Scientist: A helical proline, flanked by leucines and acidic residues, marks this site on maleate isomerase from Actinomycetes.

The target sequence is: MPVFDGPLAQRGIGVIAPFDLALERELWRWVPMEVSLHLARTPYEPVPVSMEMAQLVSDSKHLAAATRDVLHVEPEVVAYLCTSGSFVNGIDYERSLCKAICDAGAPDAVTTSGALAEVLHRLDLHKISVLTPYDQDLTGKLHDFLTELDVKTVSSDHLGLGGGIWKVSYRTIAERILAADHSEAEAVFVSCTNLPTFDLIEPLEAALGKPVLTANQLTMWACLMRMGLPLVGPGKWLRDVS

The starting minibinder, 71 residues long, is: SKERLRRIRRMVANLKELIARMKRELPDLKAEAKANGYTPEDLTAIREQKVAIKVLKEILAQLQRKEKAAQ

Here is the predicted structure of the unmutated complex.
């Protein structure tokens, strides 16, 4: 159906991502037709995925600069789309990233790990299983972040990847989510904005009978909530708190 | 444990029923799309149903392997 007057009300989300983001097509699946994504990348940092990389890509000066780049097109919210970069230094640092984005002029700010914290609170979740693509050390920082939120990690698995995360097949990811699930877990969190998950959420929630929360899902959910828009993609339980 | 095996068996049974129902619904989605003139929303619904069935079949296969290993 053609648009008679051109694009109706192009409402913007500014998306700041690390240099290695590969899943832009998946992000567009999370937003309705009236929403545009305005992407900026933090500088190239050619190190493997690690605690070091997470700290380099979450430099608040780089977030402030990238925020200014996207502000020209007047986004309603600016998101730092990086799970590890927003959890690696804990919740106080996550809040400082949001502050840096807002101090640069954004009307509102989201990080991926901040969105996780918000959803865990809204769903009253205190025991979860996690799956990450990272090494053991960086995965441990996620456990520390969750502990700060009074959320217990009852089971944890990690793929141990230093790169190529976006190449992991749905088959592998589903297999590892099922393996990481635990009878005490109230939900499963699948970490990383570069791990493809969109088509896995609905089937895995059906199979497990509990929330399956993913990085891009949570980030886009948080942006849409700040814009007064409903969740577009899958998430039975997440939709209930929308 | 025996409780874990019972949980796996429940999931297997539920997934078999769900897959069967979604397969039966697919002609209805196609008929609705035809009646609406194949809007982008209709085509997306059909594609997503097909993907969901494929993913559910893979999950079922993985659970069935776990079930056999636990017997």
């Amino acid at each position: 159906m053609p648009v008679f007057d051109g694009p109706l009300a192009q409402r913007g989300i500014g998306v700041i991502a690390p240099f290695d983001l590969a899943l832009e097509r998946e992000l567009w699946r999370w937003v309705p037709m009236e929403v545009s994504l305005h992407l900026a990348r933090t500088p190239y940092e050619p190190v493997p995925v690690s605690m070091e990389m997470a700290q380099l890509v979450s430099d608040s000066k780089h977030l402030a600069a990238a925020t200014r780049d996207v502000l020209h097109v007047e986004p309603e919210v600016v998101a730092y789309l990086c799970t590890s970069g927003s959890f690696v230094n804990g919740i106080d640092y996550e809040r400082s990233l949001c502050k840096a984005i807002c101090d640069a002029g954004a009307p509102d700010a989201v990080t991926t790990s901040g969105a996780l914290a918000e959803v865990l609170h809204r769903l009253d979740l205190h025991k979860i299983s996690v799956l990450t693509p990272y090494d053991q050390d960086l995965t441990g920082k996620l456990h520390d972040f969750l502990t700060e939120l009074d959320v217990k990690t009852v089971s944890s698995d990690h793929l141990g990847l230093g790169g190529g995360i976006w190449k992991v097949s749905y088959r592998t990811i589903a297999e590892r989510i099922l393996a990481a699930d635990h009878s005490e877990a109230e939900a499963v969190f699948v970490s990383c904005t570069n791990l493809p998950t969109f088509d896995l959420i609905e089937p895995l929630e059906a199979a497990l009978g509990k929330p399956v929360l993913t990085a891009n899902q949570l980030t886009m959910w948080a942006c849409l909530m700040r814009m007064g828009l409903p969740l577009v993609g899958p998430g039975k339980w997440l939709r209930d708190v929308s | 444990s025996k409780e874990r095996l019972r949980r796996i068996r429940r999931m297997v049974a539920n997934l078999k029923e769900l897959i069967a129902r979604m397969k039966r619904e697919l002609p209805d989605l196609k008929a609705e799309a035809k009646a609406n003139g194949y809007t982008p929303e209709d085509l997306t619904a059909i594609r997503e149903q097909k993907v969901a069935i494929k993913v559910l079949k893979e999950i079922l296969a993985q659970l069935q392997r776990k079930e056999k290993a636990a017997q």

What are the comparisons based on?

Colleague: Every structure is a computed model of binder and target together, and every binding outcome is a prediction, not a measurement.

Scientist: Binder Ile59, in helix 2, rests against target Leu178, Pro203 and Leu204. Does I59L leave predicted binding increased, decreased or unchanged?

Colleague: Decreased, and the variant has no reliable placement on the target. Leucine is just as greasy but branches farther from the backbone, so shape probably matters here.

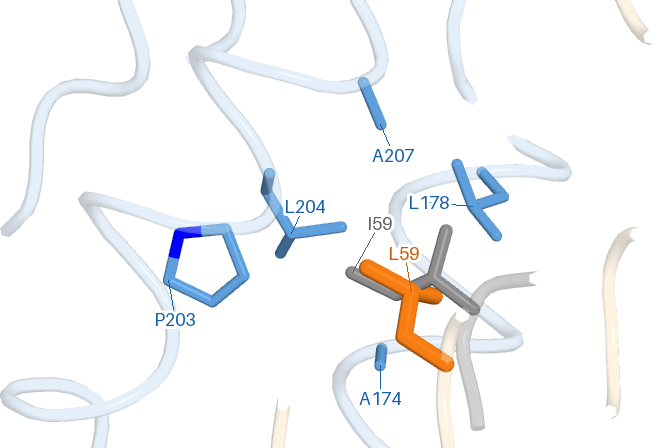
I59L is shown near target Leu178, Pro203 and Leu204, with the old side chain gray, the new one orange and target residues blue. In every panel, a dashed line is a polar contact in that particular model; the text follows the consensus of the predictions, so the two can differ.

Scientist: Binder Met11, in helix 1, touches target Ala207 and Leu208, while Glu48 in helix 2 forms a salt bridge with target Arg29. How does M11W with E48W fare against the running best?

Colleague: It is predicted to fare far worse, with no clear binding geometry. Crowding or the lost charge pair could be responsible.

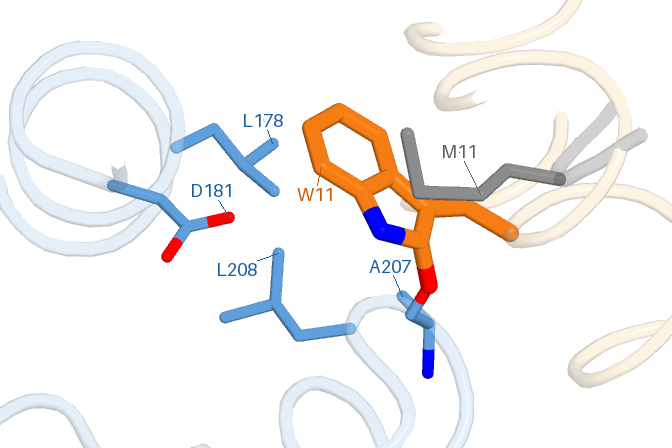
M11W is shown with target Leu178, Asp181, Ala207 and Leu208.

Scientist: Binder Leu63, in helix 2, leans on target Leu178. Is L63A likely to make the binder stickier?

Colleague: No, the prediction is much less sticky, and the placement is uncertain. Alanine is probably too short to cover that hydrophobic surface.

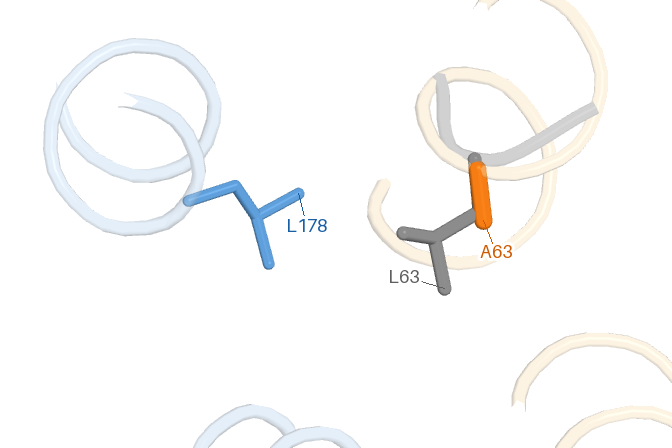
L63A is overlaid on the earlier design's pose beside target Leu178.

Scientist: Binder Glu58, in helix 2, lies against target Arg171 and pairs with its charge. Does binding go down after E58S?

Colleague: Yes, predicted binding drops sharply, and no dependable complex emerges. Short, neutral serine presumably replaces neither the packing nor the salt bridge.

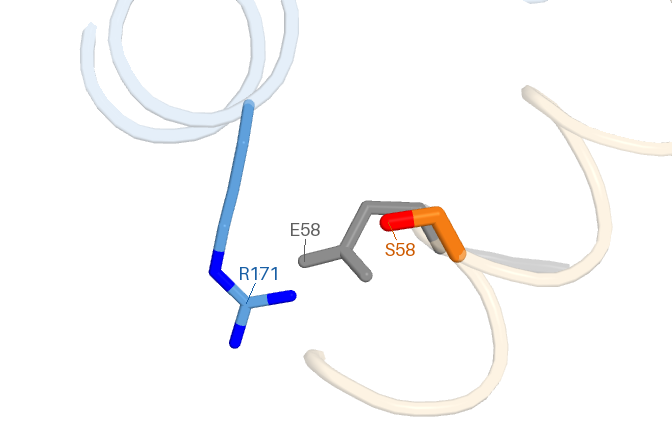
E58S is shown beside target Arg171.

Scientist: Back at binder Ile59, against target Leu178, Pro203 and Leu204, is I59W bad news for binding?

Colleague: Yes, very bad news in the model, which cannot settle the binder's position. With leucine also unfavorable, the patch seems to suit isoleucine's compact, branched shape.

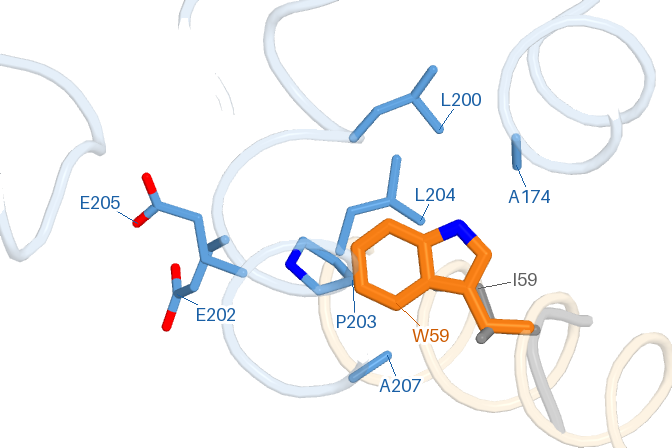
I59W is overlaid on the earlier design's pose near target Ala174, Pro203 and Leu204.

Scientist: E58Y replaces the binder glutamate paired with target Arg171. Does it weaken or strengthen binding?

Colleague: Neither; predicted binding is about steady, so the start remains the running best. Tyr58 lies against target Arg171 and Glu175 and hydrogen-bonds to the latter. Binder Val55 gains target Leu200, but binder Met11 loses target Ala207, and binder Gln62 loses its hydrogen bonds to the target backbone. Gains and losses may cancel.

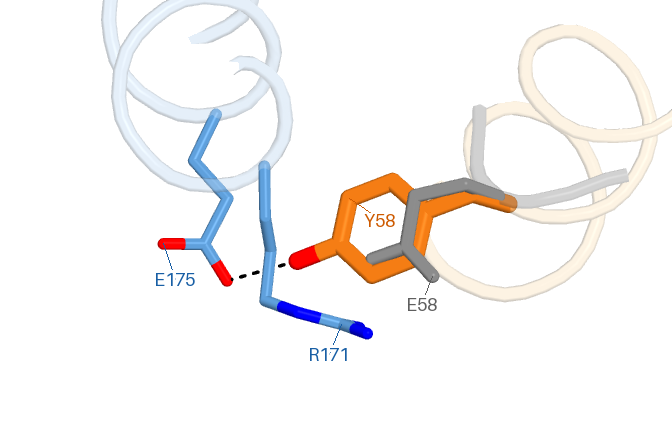
E58Y is shown with target Arg171 and Glu175.

Scientist: Binder Leu15, in helix 1, touches target Ala207, and Val55 in helix 2 touches target Pro203. How would you classify binding after L15V with V55N?

Colleague: Decreased, by prediction. Both new residues keep those partners, but binder Met11 loses its packing and binder Glu48 its salt bridge. A shorter side chain and a more polar one may together shift how the helices sit.

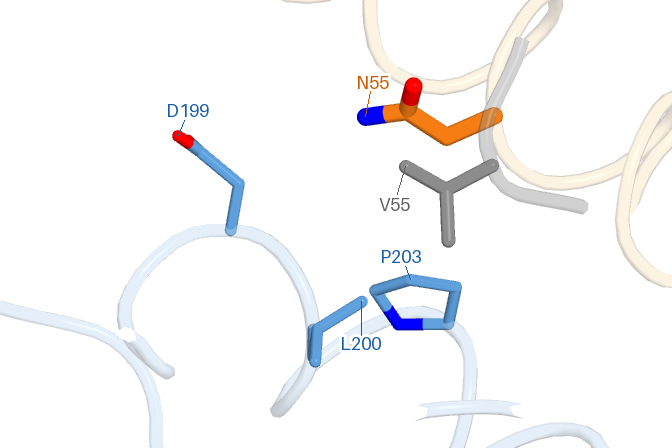
V55N is shown with target Asp199, Leu200 and Pro203.

Scientist: Binder Glu48 and Glu58 pair with target Arg29 and Arg171, respectively. How does E48G with E58K fare?

Colleague: Far worse in the prediction, with no trustworthy arrangement. Both acids are gone, lysine may repel target Arg171, and glycine may loosen the helix, but these effects cannot be separated.

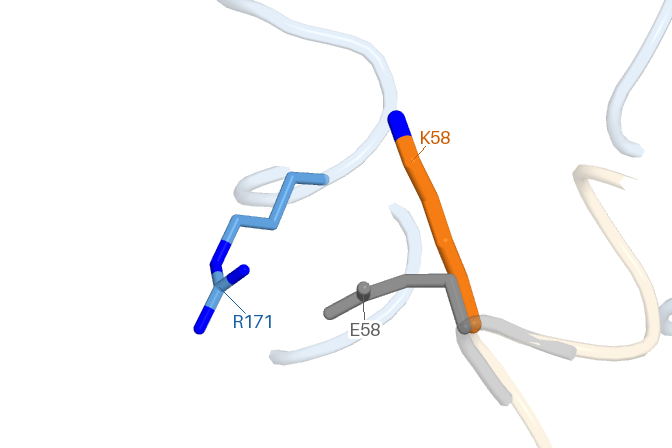
E58K is overlaid on the earlier design's pose beside target Arg171.

Scientist: M11A trims the binder methionine touching target Ala207 and Leu208. Is that likely to be stickier?

Colleague: No, it is expected to be much less sticky, and its docking is unresolved. It may give up methionine's packing with nothing in return.

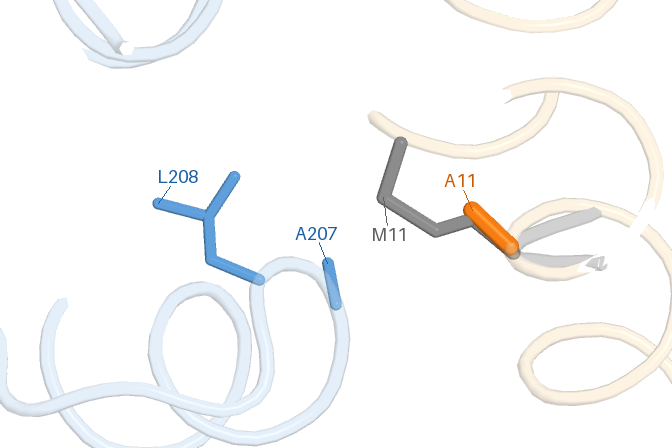
M11A is overlaid on the earlier design's pose near target Ala207 and Leu208.

Scientist: L63M replaces the binder leucine against target Leu178. Does binding go down?

Colleague: Yes, computed binding falls steeply, leaving no reliable contacts to inspect. Given the alanine result, leucine's branched shape may suit this design better than a short or flexible side chain.

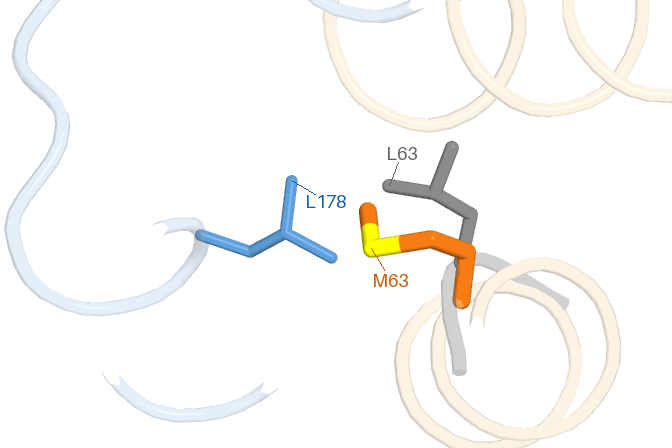
L63M is shown beside target Leu178.

Scientist: Is M11W alone bad news, where binder Met11 meets target Ala207 and Leu208?

Colleague: Yes, predicted binding is far poorer, again without a settled placement. This change is harmful even with binder Glu48 intact, perhaps because the large ring keeps helix 1 from approaching the target.

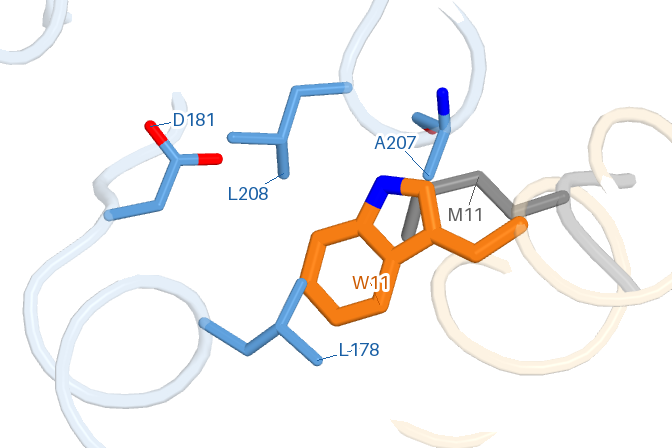
M11W is shown near target Leu178, Asp181, Ala207 and Leu208.

Scientist: Binder Met22, in helix 1, has no lasting target contact, and Lys66 in helix 2 only grazes target Leu178 and Ala179. Does M22Y with K66I weaken or strengthen binding?

Colleague: It strengthens predicted binding, and both changes enter the running best. Tyr22 rests on target Glu202 and hydrogen-bonds to it, while Ile66 has no consistent partner. Tyrosine's ring and hydroxyl plausibly extend the interface, though neither change is tested alone.

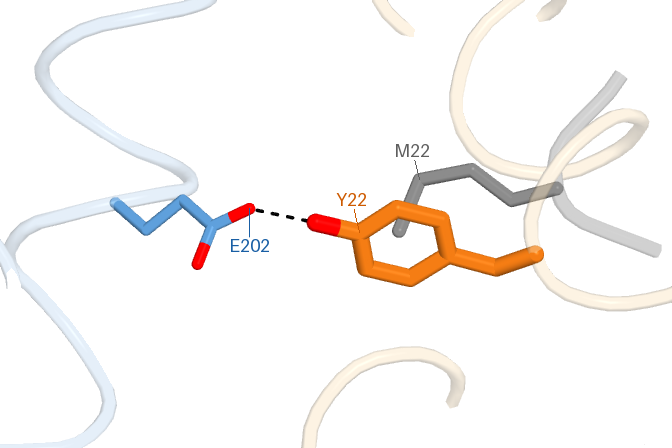
M22Y is shown beside target Glu202.

Scientist: On that design, M11G removes the binder side chain touching target Ala207 and Leu208. Is binding increased, decreased or unchanged?

Colleague: Greatly increased in the prediction, so M11G is carried forward. Gly11 only brushes target Ala206 and Ala207. However, binder Asn14 now meets target Ala206 and hydrogen-bonds to its backbone, and binder Leu15 reaches target Pro203. Packing is lost between binder Glu58 and target Arg171, and between binder Leu63 and target Leu178.

Having no side chain may let helix 1 settle closer, in a way even alanine's methyl would block. But the alanine variant lacks M22Y and K66I, so the background may also matter.

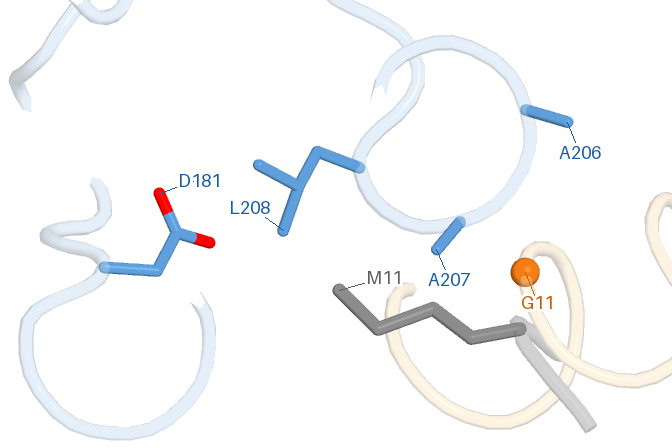
M11G is shown with target Asp181, Ala206, Ala207 and Leu208.

Scientist: Binder Gln62, in helix 2, touches target Ala174 and Glu175 and hydrogen-bonds to the backbone of target Arg171 and Glu175. How does Q62S fare?

Colleague: About equally in the model, so the running best keeps glutamine. Ser62 hardly reaches target Glu175 and Leu178, but binder Arg65 gains a salt bridge to that glutamate, which may compensate.

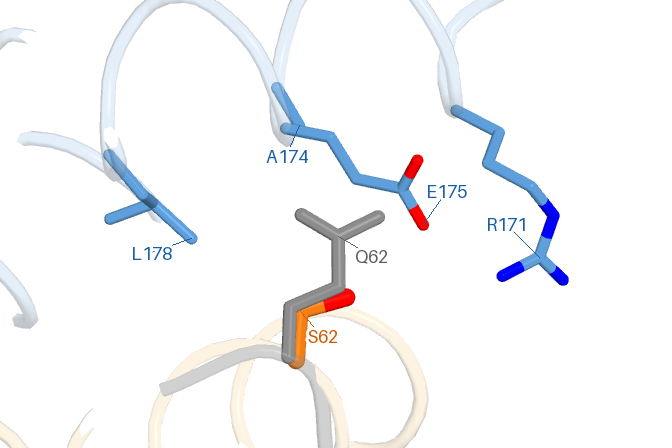
Q62S is shown with target Arg171, Ala174, Glu175 and Leu178.

Scientist: Binder Tyr22 packs against and hydrogen-bonds to target Glu202, while Ala45 in helix 2 has no regular target partner. Is Y22Q with A45P likely to be stickier?

Colleague: No, it is predicted to be less sticky. Gln22 keeps the hydrogen bond but loses the packing, although binder Arg21 now pairs with target Glu202 and binder Glu48 presses against target Arg29. The missing ring, proline's tendency to disrupt helices, or both could explain the decline.

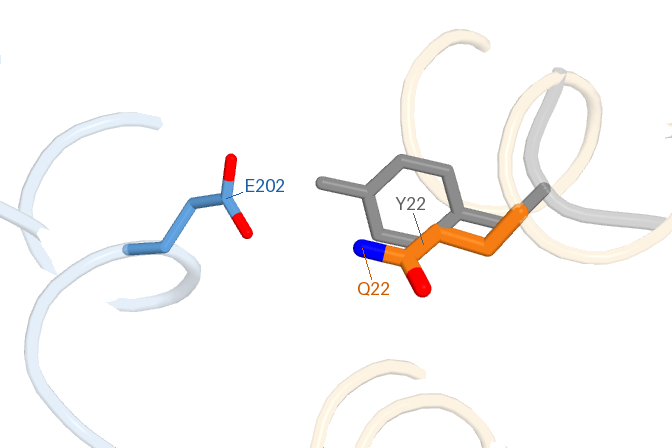
Y22Q is shown beside target Glu202.

Scientist: Binder Val55 now sits against target Asp199. Does V55A weaken or strengthen binding?

Colleague: It weakens predicted binding greatly. Ala55 makes no persistent target contact, although binder Glu58 regains its packing against target Arg171. Valine's methyl groups probably fill space that alanine leaves open.

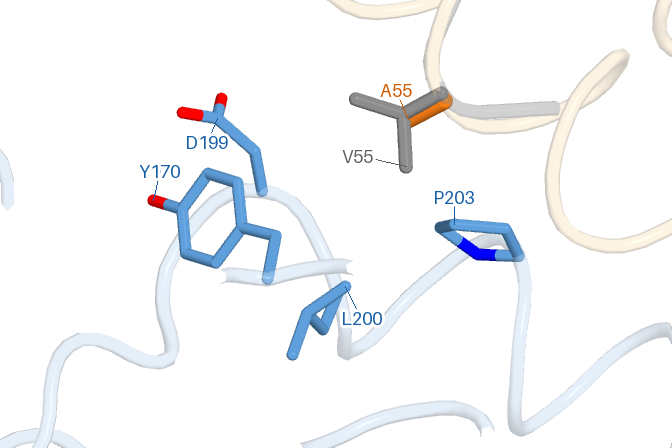
V55A is shown with target Tyr170, Asp199, Leu200 and Pro203.

Scientist: Which design ranks best overall?

Colleague: The one carrying M11G, M22Y and K66I, which is predicted to bind far better than the start.

Its sequence is: SKERLRRIRRGVANLKELIARYKRELPDLKAEAKANGYTPEDLTAIREQKVAIKVLKEILAQLQRIEKAAQ

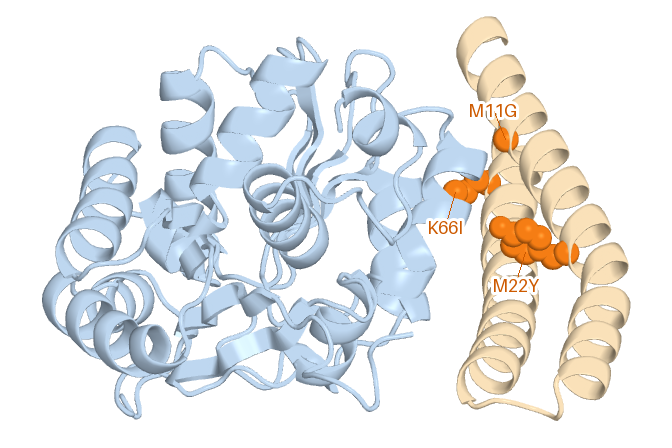
The whole final complex shows the target in pale blue and the binder in pale orange, with side chains that differ from the start as orange spheres.

Scientist: What does this target want from a binder?

Colleague: The predictions favor well-fitted hydrophobic side chains around target Pro203. On the binder, that means isoleucine at 59, supported by Leu15 and Leu56, with Val51 and Val55 against target Asp199. In the final model, binder Leu63 covers target Ala207 and binder Ile66 reaches target Leu178.

On helix 1, they favor glycine at 11, with binder Asn14 bonding to the target backbone. Tyrosine at 22, favored together with isoleucine at 66, meets target Glu202. Binder Glu48 and Glu58 complement target Arg29 and Arg171, and some polar contacts seem exchangeable, since tyrosine at 58 and serine at 62 are each tolerated.

The predictions argue against shrinking binder positions 55 or 63, or placing serine at 58, tryptophan at 11 or 59, or alanine at 11 in the starting design. Even the mild-looking changes I59L and L63M are disfavored, which suggests that this surface needs the right shape as well as hydrophobicity.